Recognition of PilM by a helical minibinder

The binder covers a surface of the type IV pilus assembly protein PilM, from Cardiobacteriaceae, that combines a helix, several strands and neighbouring loops. The helix presents nonpolar side chains among acidic ones, the strands bear arginines, and a proline-containing loop offers both hydrophobic surface and exposed backbone. All structures and binding outcomes described here are computational predictions, and none comes from an experiment.

Target sequence: MLGKPEIIGVDIGQYSIKVAQIKQSGKAFTANHLAYEVIPPEVRLQRDRVTLSKIVAATLKKQKVNKGQVVLHVNTGDVIMREVNVDASLRGNELEGAIELELNDAIPFGMDQVYFDFDEVPSKKGTRLAVVVRRDVADEKTALLNNLPKTFSKPQVDVDAFAFTRVLKYVSKSDVGKNDRIMLIDIGFSRSRFYVCKGSELLFSREQQIGGNTVNEIIMDVFDIDAESAENRKIGHSFGDEYKDLVLTPYVQTFTEQLHLALDFYEANNVTENPEPIKVIYLTGGGARLSGFVDALGAANVSHNIRLLNLAPYIKLSGSQRSDDALQSGINHALAIGLAMEGTN

Starting binder, 92 residues: SEEDEEFEKILEKLMMAFIREFPDHISEEQLERAIEAARKKIRELRRLERWAKDGGGDPRAAWMIWRMMEFFEDILALLFVIRRKMEEEEEE

Backbone model:
């Protein structure tokens, strides 16, 4: 296979490391080397990046991944996105220079402190979507690969929102037209990230402070136990009959408030005309695994079509899959899979 | 940095406090005063951000001011949503 390294999507989140490798055959994808590794509490709480880098290398070695190009992510919250209007006839260095001038006036950093890239906006001629990230943020991410063997190619950094738009392009084909608007909520440990897309175009993104740790805080308060015990109980689902009323219902209420806030901000950003409604809300991320959560959130928000992200019809799972159903990859690995798709476009 | 993350948490707490303390019943006059106050604050912060970026302060100060501007832009956006909902209820 000449020319192209194999692409390995590596999602290094606050709570866990997820790995995916994608093989494309025609329109179908096969996901290989799926890994899920929880970051030890002491490593993530102390922000021990040296140990984290070793864990990343060990995770890939355990999956027998010893070469290729790793694609990492930065979160949309660490990125400044701006639509920049430039002369549509500009190309090459003149285009880049014009965009750089516009960005210099639009961001709080000097251009020597950032990396930037840009792409066309399909719906708007002459408009470019510029993406800006601080160099120190991006370099900290790539430094997490310092313990990989030199058989790996130079890594690439992507934005989580764009990785998700690639995944959503395939998930929604049968139920959602390309002009329909869909929301994806990536439910993490400390934060959930809300994205609205139309086809492959990102329309809106926002982070809100709610996720798996919010559940832990409820458990700590209700049962008067420490954070480690609460986390263990949540993960093991070690509850009696009081779970629904004392843990799930309060969490769903809080999550609903955050969902409505995100929808209000989406509405505010898209008010110039009567915006099209969101056709479906997909849930992904480790926090979507909470027992009973998806159904309870749907019941609390009947005006919205809320469902788990399901990759199974579009991406074949292979290798050493867990005995759990195929929905695990849509919950745990959607971002890693989207990162691995970077090389297919 | 840890200081930037702490600043972001402060902004989130202030946004949630604003939402919690926002009155259930607000007159059109009170709402318009809130909108204008937010606009005035954004204008003040924009002047400070340009000053800080152009050498009057340090780059971290410019970043913090820029983030405060975005906070008040968010406040303004929510106030517009509230105004629209009030207009819809009056039409019922």
């Amino acid at each position: 296979m000449l020319g192209k390294p194999e692409i390995i999507g590596v999602d290094i989140g606050q709570y866990s490391i997820k790995v995916a490798q994608i093989k494309q055959s025609g329109k179908a994808f096969t996901a290989n080397h799926l890994a899920y590794e929880v970051i030890p509490p002491e490593v993530r709480l102390q922000r021990d990046r040296v140990t984290l880098s070793k864990i990343v290398a060990a995770t890939l070695k355990k999956q027998k991944v010893n070469k290729g190009q790793v694609v990492l992510h930065v979160n949309t919250g660490d990125v400044i996105m701006r639509e920049v209007n430039v002369d549509a006839s500009l190309r090459g260095n003149e285009l880049e220079g014009a965009i750089e001038l516009e960005l210099n006036d639009a961001i709080p950093f000097g251009m020597d402190q950032v990396y930037f890239d840009f792409d066309e906006v399909p719906s708007k001629k002459g408009t470019r979507l510029a993406v800006v990230v601080r160099r120190d943020v991006a370099d900290e991410k790539t430094a997490l690969l310092n313990n990989l063997p030199k058989t790996f190619s130079k890594p690439q950094v992507d934005v989580d929102a764009f990785a998700f738009t690639r995944v959503l392009k395939y998930v929604s084909k049968s139920d959602v037209g390309k002009n329909d608007r869909i929301m994806l909520i990536d439910i993490g440990f400390s934060r959930s990230r809300f994205y609205v897309c139309k086809g492959s175009e990102l329309l809106f993104s926002r982070e809100q402070q709610i996720g798996g740790n919010t559940v832990n805080e409820i458990i700590m308060d209700v049962f008067d136990i420490d954070a480690e015990s609460a986390e263990n109980r949540k993960i093991g689902h070690s509850f009696g009959d009081e779970y629904k009323d004392l843990v799930l219902t309060p969490y769903v209420q809080t999550f609903t408030e955050q969902l409505h806030l995100a929808l209000d901000f989406y509405e505010a950003n898209n008010v110039t005309e009567n915006p099209e409604p969101i056709k479906v809300i997909y849930l992904t991320g480790g926090g979507a695994r909470l027992s009973g959560f998806v159904d309870a959130l749907g019941a609390a928000n009947v005006s919205h079509n809320i469902r788990l992200l399901n990759l199974a019809p579009y991406i074949k799972l292979s290798g050493s899959q867990r005995s759990d159903d195929a929905l695990q990859s849509g919950i745990n690995h959607a971002l890693a899979i989207g990162l691995a798709m970077e090389g297919t476009n | 940095s840890e200081e930037d993350e702490e600043f972001e948490k402060i902004l989130e707490k202030l946004m949630m406090a604003f939402i919690r303390e926002f009155p259930d019943h607000i007159s059109e006059e009170q709402l318009e005063r809130a909108i204008e106050a937010a606009r005035k604050k954004i204008r003040e912060l924009r002047r400070l951000e340009r000053w800080a970026k152009d050498g009057g302060g340090d780059p971290r100060a410019a970043w913090m001011i820029w983030r405060m501007m975005e906070f008040f832009e968010d406040i303004l956006a929510l106030l517009f949503v509230i105004r629209r909902k009030m207009e819809e209820e009056e039409e019922e």

At the outset, the binder's first helix reaches target R47, Q209 and L261, and its second meets the backbone around target I107. Its third runs from target P108 and F109, past R82 and R206, to the target helix bearing F265. Each variant makes one substitution in the baseline, the best design so far, and is compared with it.

K53->Q, in the binder's second helix, has a negative predicted effect. Lysine hydrogen-bonds to the backbone of target N104 and I107, whereas glutamine keeps the I107 bond and rests against P108 but loses N104. A long, charged donor probably suits these backbone carbonyls better.

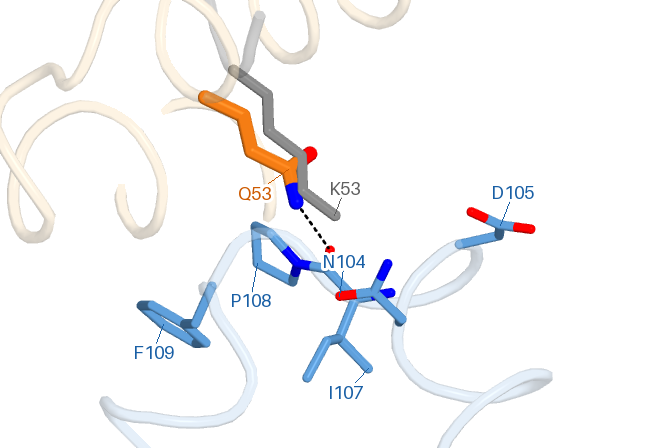
K53->Q beside target N104, I107 and P108, with the old side chain in gray, the new one in orange and target residues in blue. Throughout, dashed lines are the polar contacts of just the one model drawn; the text follows the consensus of the predictions, so the two can differ.

E49->P, in the same helix, is predicted to be neutral. Glutamate only grazes target I107 and P108, and proline makes no lasting contact. Binder K53 loses its backbone bonds and E70 its salt bridge, while binder A62 and W63 gain contacts with target F109 and D78, respectively. These changes may offset one another, and the baseline stands.

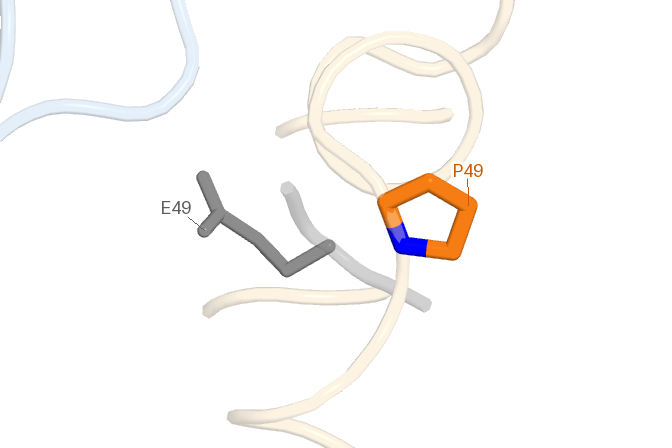
E49->P, with the old binder superimposed on the new pose.

Reversing a charge in the third helix with E70->K also leaves predicted binding about the same. The salt bridge to target R82 disappears and lysine finds no steady partner, so this ion pair seems to contribute little. E70 stays.

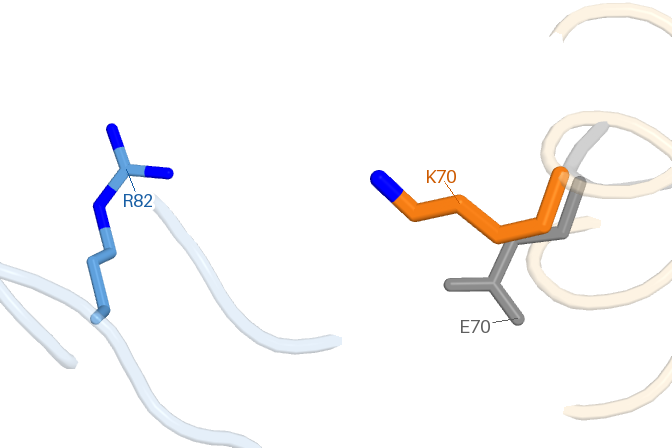
E70->K near target R82.

For D74->L, one turn further along, the predicted effect is strongly negative. Aspartate forms a salt bridge with target R206 and lies against F265, but with leucine the binder cannot be placed reliably. The lost carboxylate may be an anchor for the whole interface.

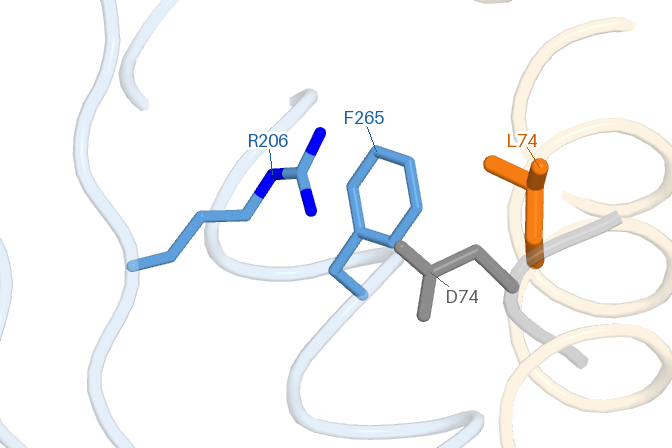
D74->L with target R206 and F265.

The predicted effect of A77->P is negative. Alanine scarcely reaches target A268, while proline sits against it and binder L78 gains contact with target D264. The added contacts do not explain the decline. Proline lacks a backbone amide hydrogen and may distort the third helix.

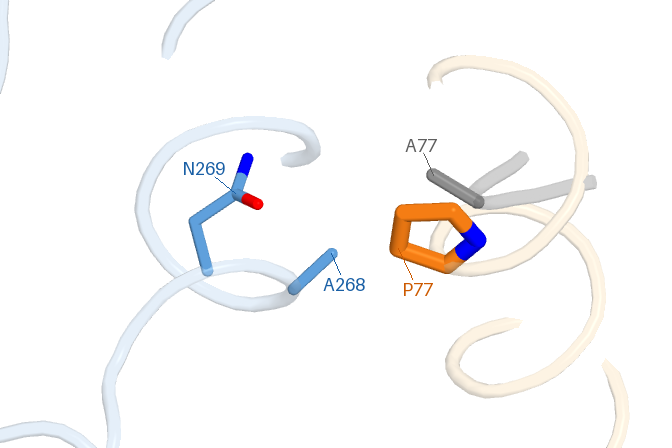
A77->P beside target A268 and N269.

D74->K has a large negative predicted effect. The aspartate's contacts with target R206 and F265 again give way to an uncertain binding arrangement. Lysine would bring positive charge toward arginine, but since uncharged leucine also fares badly, loss of the acid is the likelier common cause.

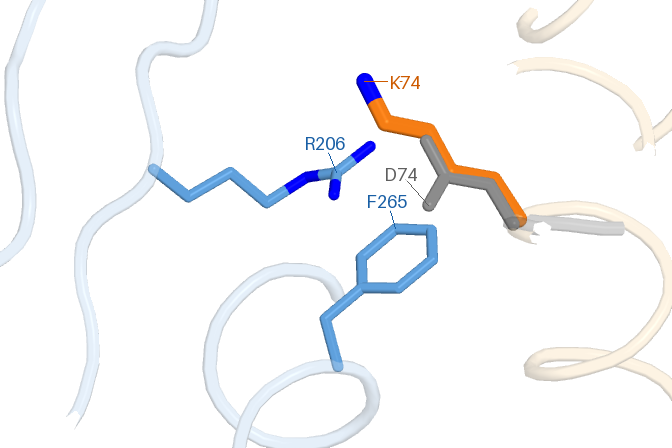
D74->K superimposed on the earlier design's pose, with target R206 and F265.

E12->D, in the first helix, has a positive predicted effect and becomes the baseline. Both acids lie against target Q209. Elsewhere, binder R20 gains a salt bridge to target E257, and binder L78 loses touch with target L261. The shorter side chain may let the first helix settle more favorably.

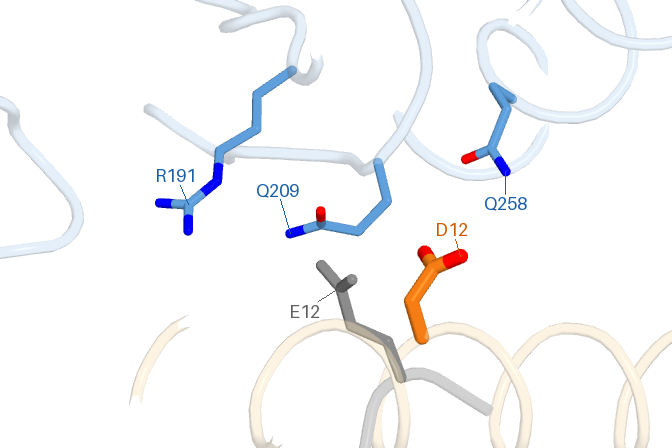
E12->D among target R191, Q209 and Q258.

With L78->F, in the third helix, the predicted effect is strongly negative. Leucine fits against target D264 and F265, whereas phenylalanine holds no stable contact, although binder A77 now meets target F265. The aromatic ring is probably too bulky for this space.

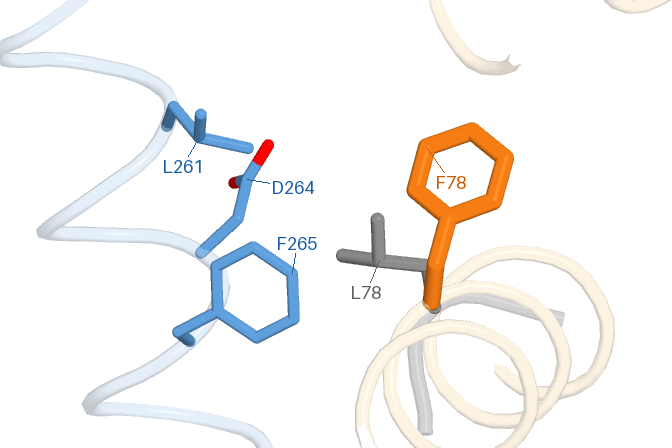
L78->F facing target L261, D264 and F265.

The predicted effect of I19->H, in the first helix, is positive, and it joins D12 in the baseline. Isoleucine contacts target L261. Histidine preserves that contact, extends to target H260 and hydrogen-bonds to D264. Binder M16 also gains packing with target Q258 and L261, and binder K85 pairs with target D264. A ring that can both pack and donate a hydrogen bond appears well matched to this partly nonpolar, partly acidic patch.

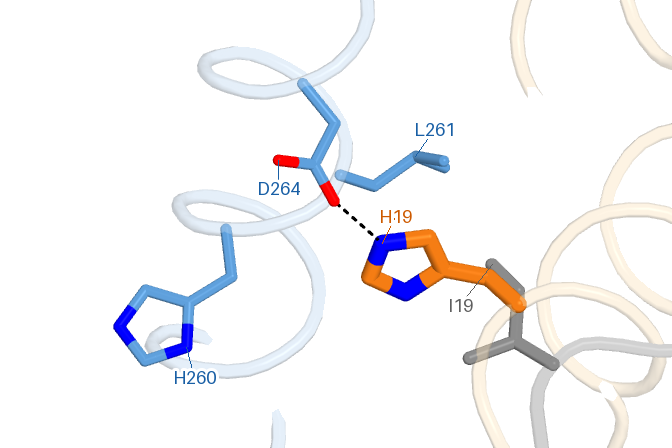
I19->H with target H260, L261 and D264.

L78->V has a negative predicted effect. Valine still touches target F265 but no longer reaches D264, and binder A77 picks up contact with target F265. Taken with the phenylalanine variant, this suggests a site that prefers leucine's size and shape to either a larger or a smaller group.

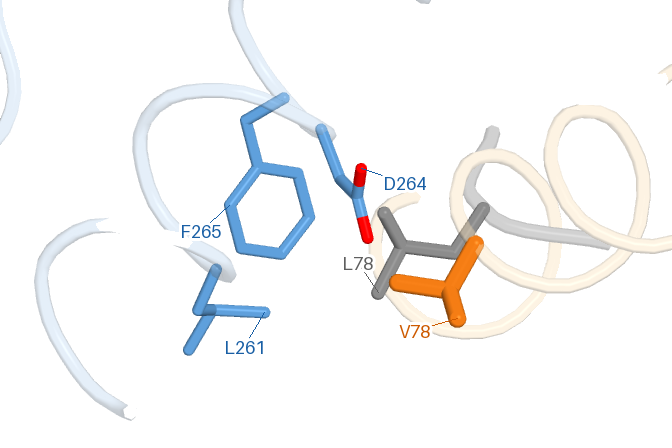
L78->V beside target L261, D264 and F265.

D12->N makes no appreciable difference to predicted binding, so aspartate remains. The amide rests on target Q209 just as the acid does. Given the earlier gain from shortening glutamate, length seems to matter more than charge here.

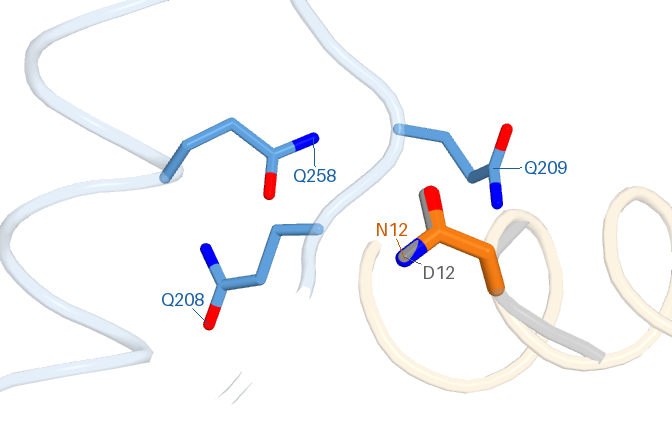
D12->N near target Q208, Q209 and Q258.

A strongly negative predicted effect follows H19->L. Leucine retains target L261 but gives up the H260 contact and the hydrogen bond to D264. Binder M15 and M16 also part from target L261, and M16 from target E257, while a salt bridge appears between binder D4 and target R134. Histidine now outperforms both aliphatic residues, plausibly because its polar ring helps seat this stretch of helix.

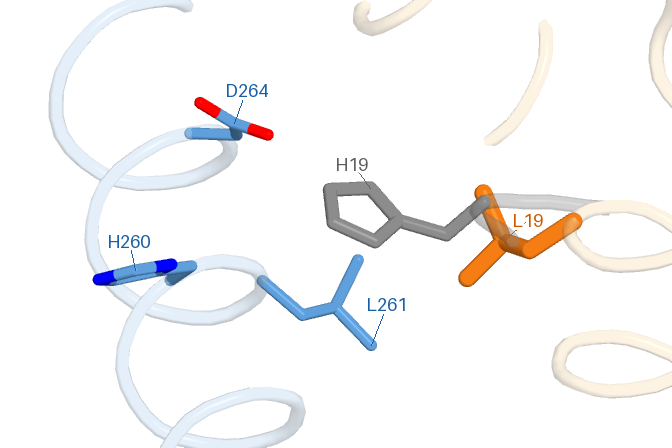
H19->L facing target H260, L261 and D264.

For K53->I, the predicted effect is negative. Lysine bonds to the backbone of target N104 and I107 and lies along P108, while isoleucine merely brushes I107 and P108. Its side chain cannot donate a hydrogen bond, which supports the idea that lysine's value lies in engaging this backbone.

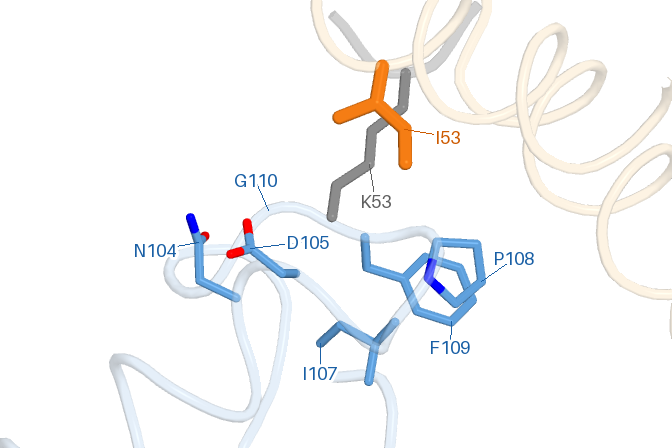
K53->I alongside target N104, I107, P108 and F109.

V81->L, in the third helix, gives a positive predicted effect and is carried forward with D12 and H19. Valine contacts target E267 and A268, and leucine reaches D264 as well. Binder D12 gains a hydrogen bond to target Q258 and binder R84 one to the backbone of target E267, although binder K85 loses its salt bridge to target D264. The longer side chain probably fills the gap between the helices more fully.

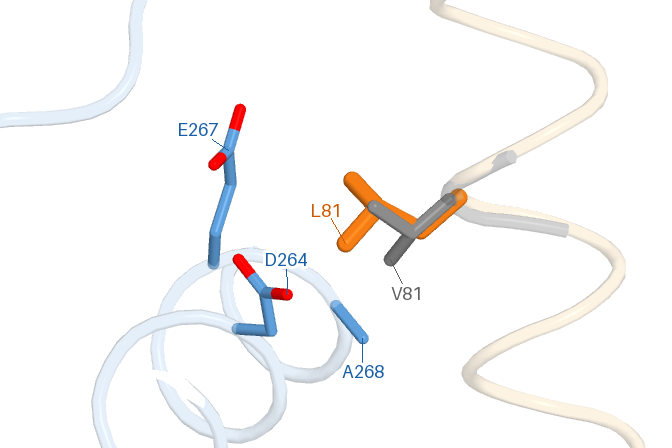
V81->L with target D264, E267 and A268.

The predicted effect of E49->M is neutral, and it is not kept. Either side chain lies against target P108, while binder R84 trades its bond to the target E267 backbone for contact with V271. As with proline, position 49 appears tolerant.

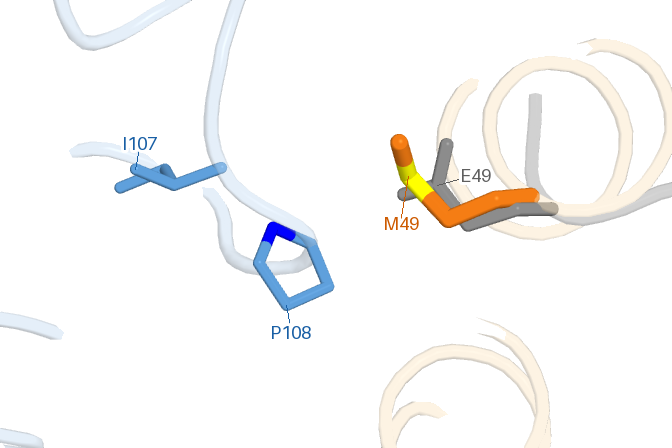
E49->M near target I107 and P108.

W66->Y, in the third helix, leaves the prediction essentially level, and tryptophan stays. Tryptophan spreads across target I80, R82, A106, I107 and P108. The smaller tyrosine keeps I80 and P108 and hydrogen-bonds to R82, while binder W63 gains contact with target I80. These additions may compensate for the reduced aromatic surface.

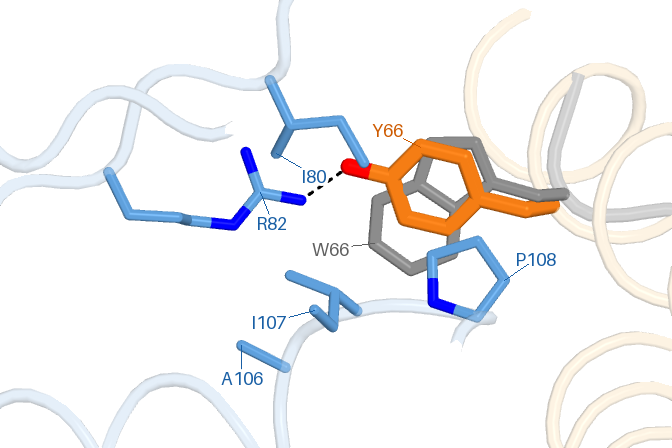
W66->Y among target I80, R82, A106, I107 and P108.

M16->T, in the first helix, has a neutral predicted effect and is not adopted. Methionine lies across target E257, Q258 and L261. Threonine keeps E257, loses L261 and hydrogen-bonds to Q258, as binder D12 loses its own bond to that residue. The exchange seems roughly even.

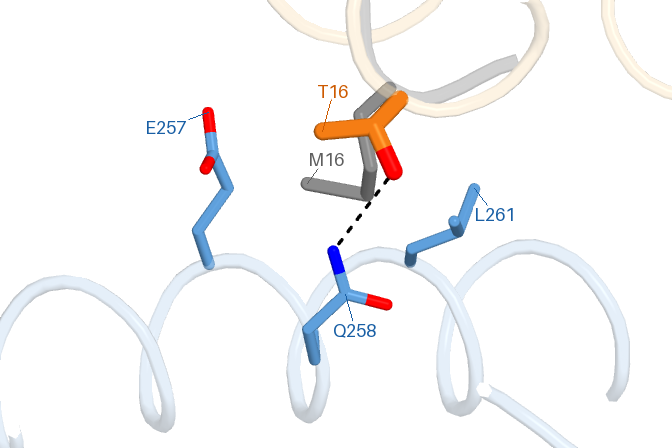
M16->T beside target E257, Q258 and L261.

The best design overall combines E12->D, I19->H and V81->L. It is predicted to bind far better than the starting design, and its interface is modelled with confidence.

Final sequence: SEEDEEFEKILDKLMMAFHREFPDHISEEQLERAIEAARKKIRELRRLERWAKDGGGDPRAAWMIWRMMEFFEDILALLFLIRRKMEEEEEE

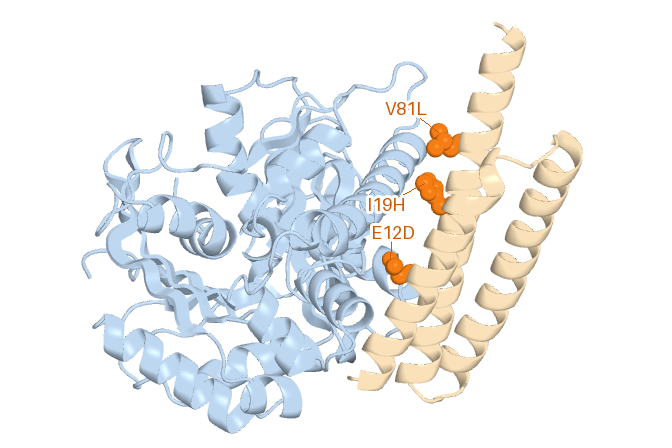
The final complex, with the target in pale blue, the binder in pale orange and the side chains that differ from the start as orange spheres.

The predictions favor a binder that holds an aspartate at position 74 against target R206 and fits closely along the target helix from E257 to A268. That fit is best with histidine at binder position 19, combining packing with a hydrogen bond to target D264, and with leucines at 78 and 81. A short polar side chain at 12 suits target Q209, and lysine at 53 suits the backbone of target N104 and I107. There is more freedom at binder position 66, where tryptophan and tyrosine serve about equally, and in the substitutions tried at 16, 49 and 70. The predictions disfavor a nonpolar or positive residue at 74, an aliphatic one at 19, a bulkier or smaller one at 78, glutamine or isoleucine at 53, and proline at 77.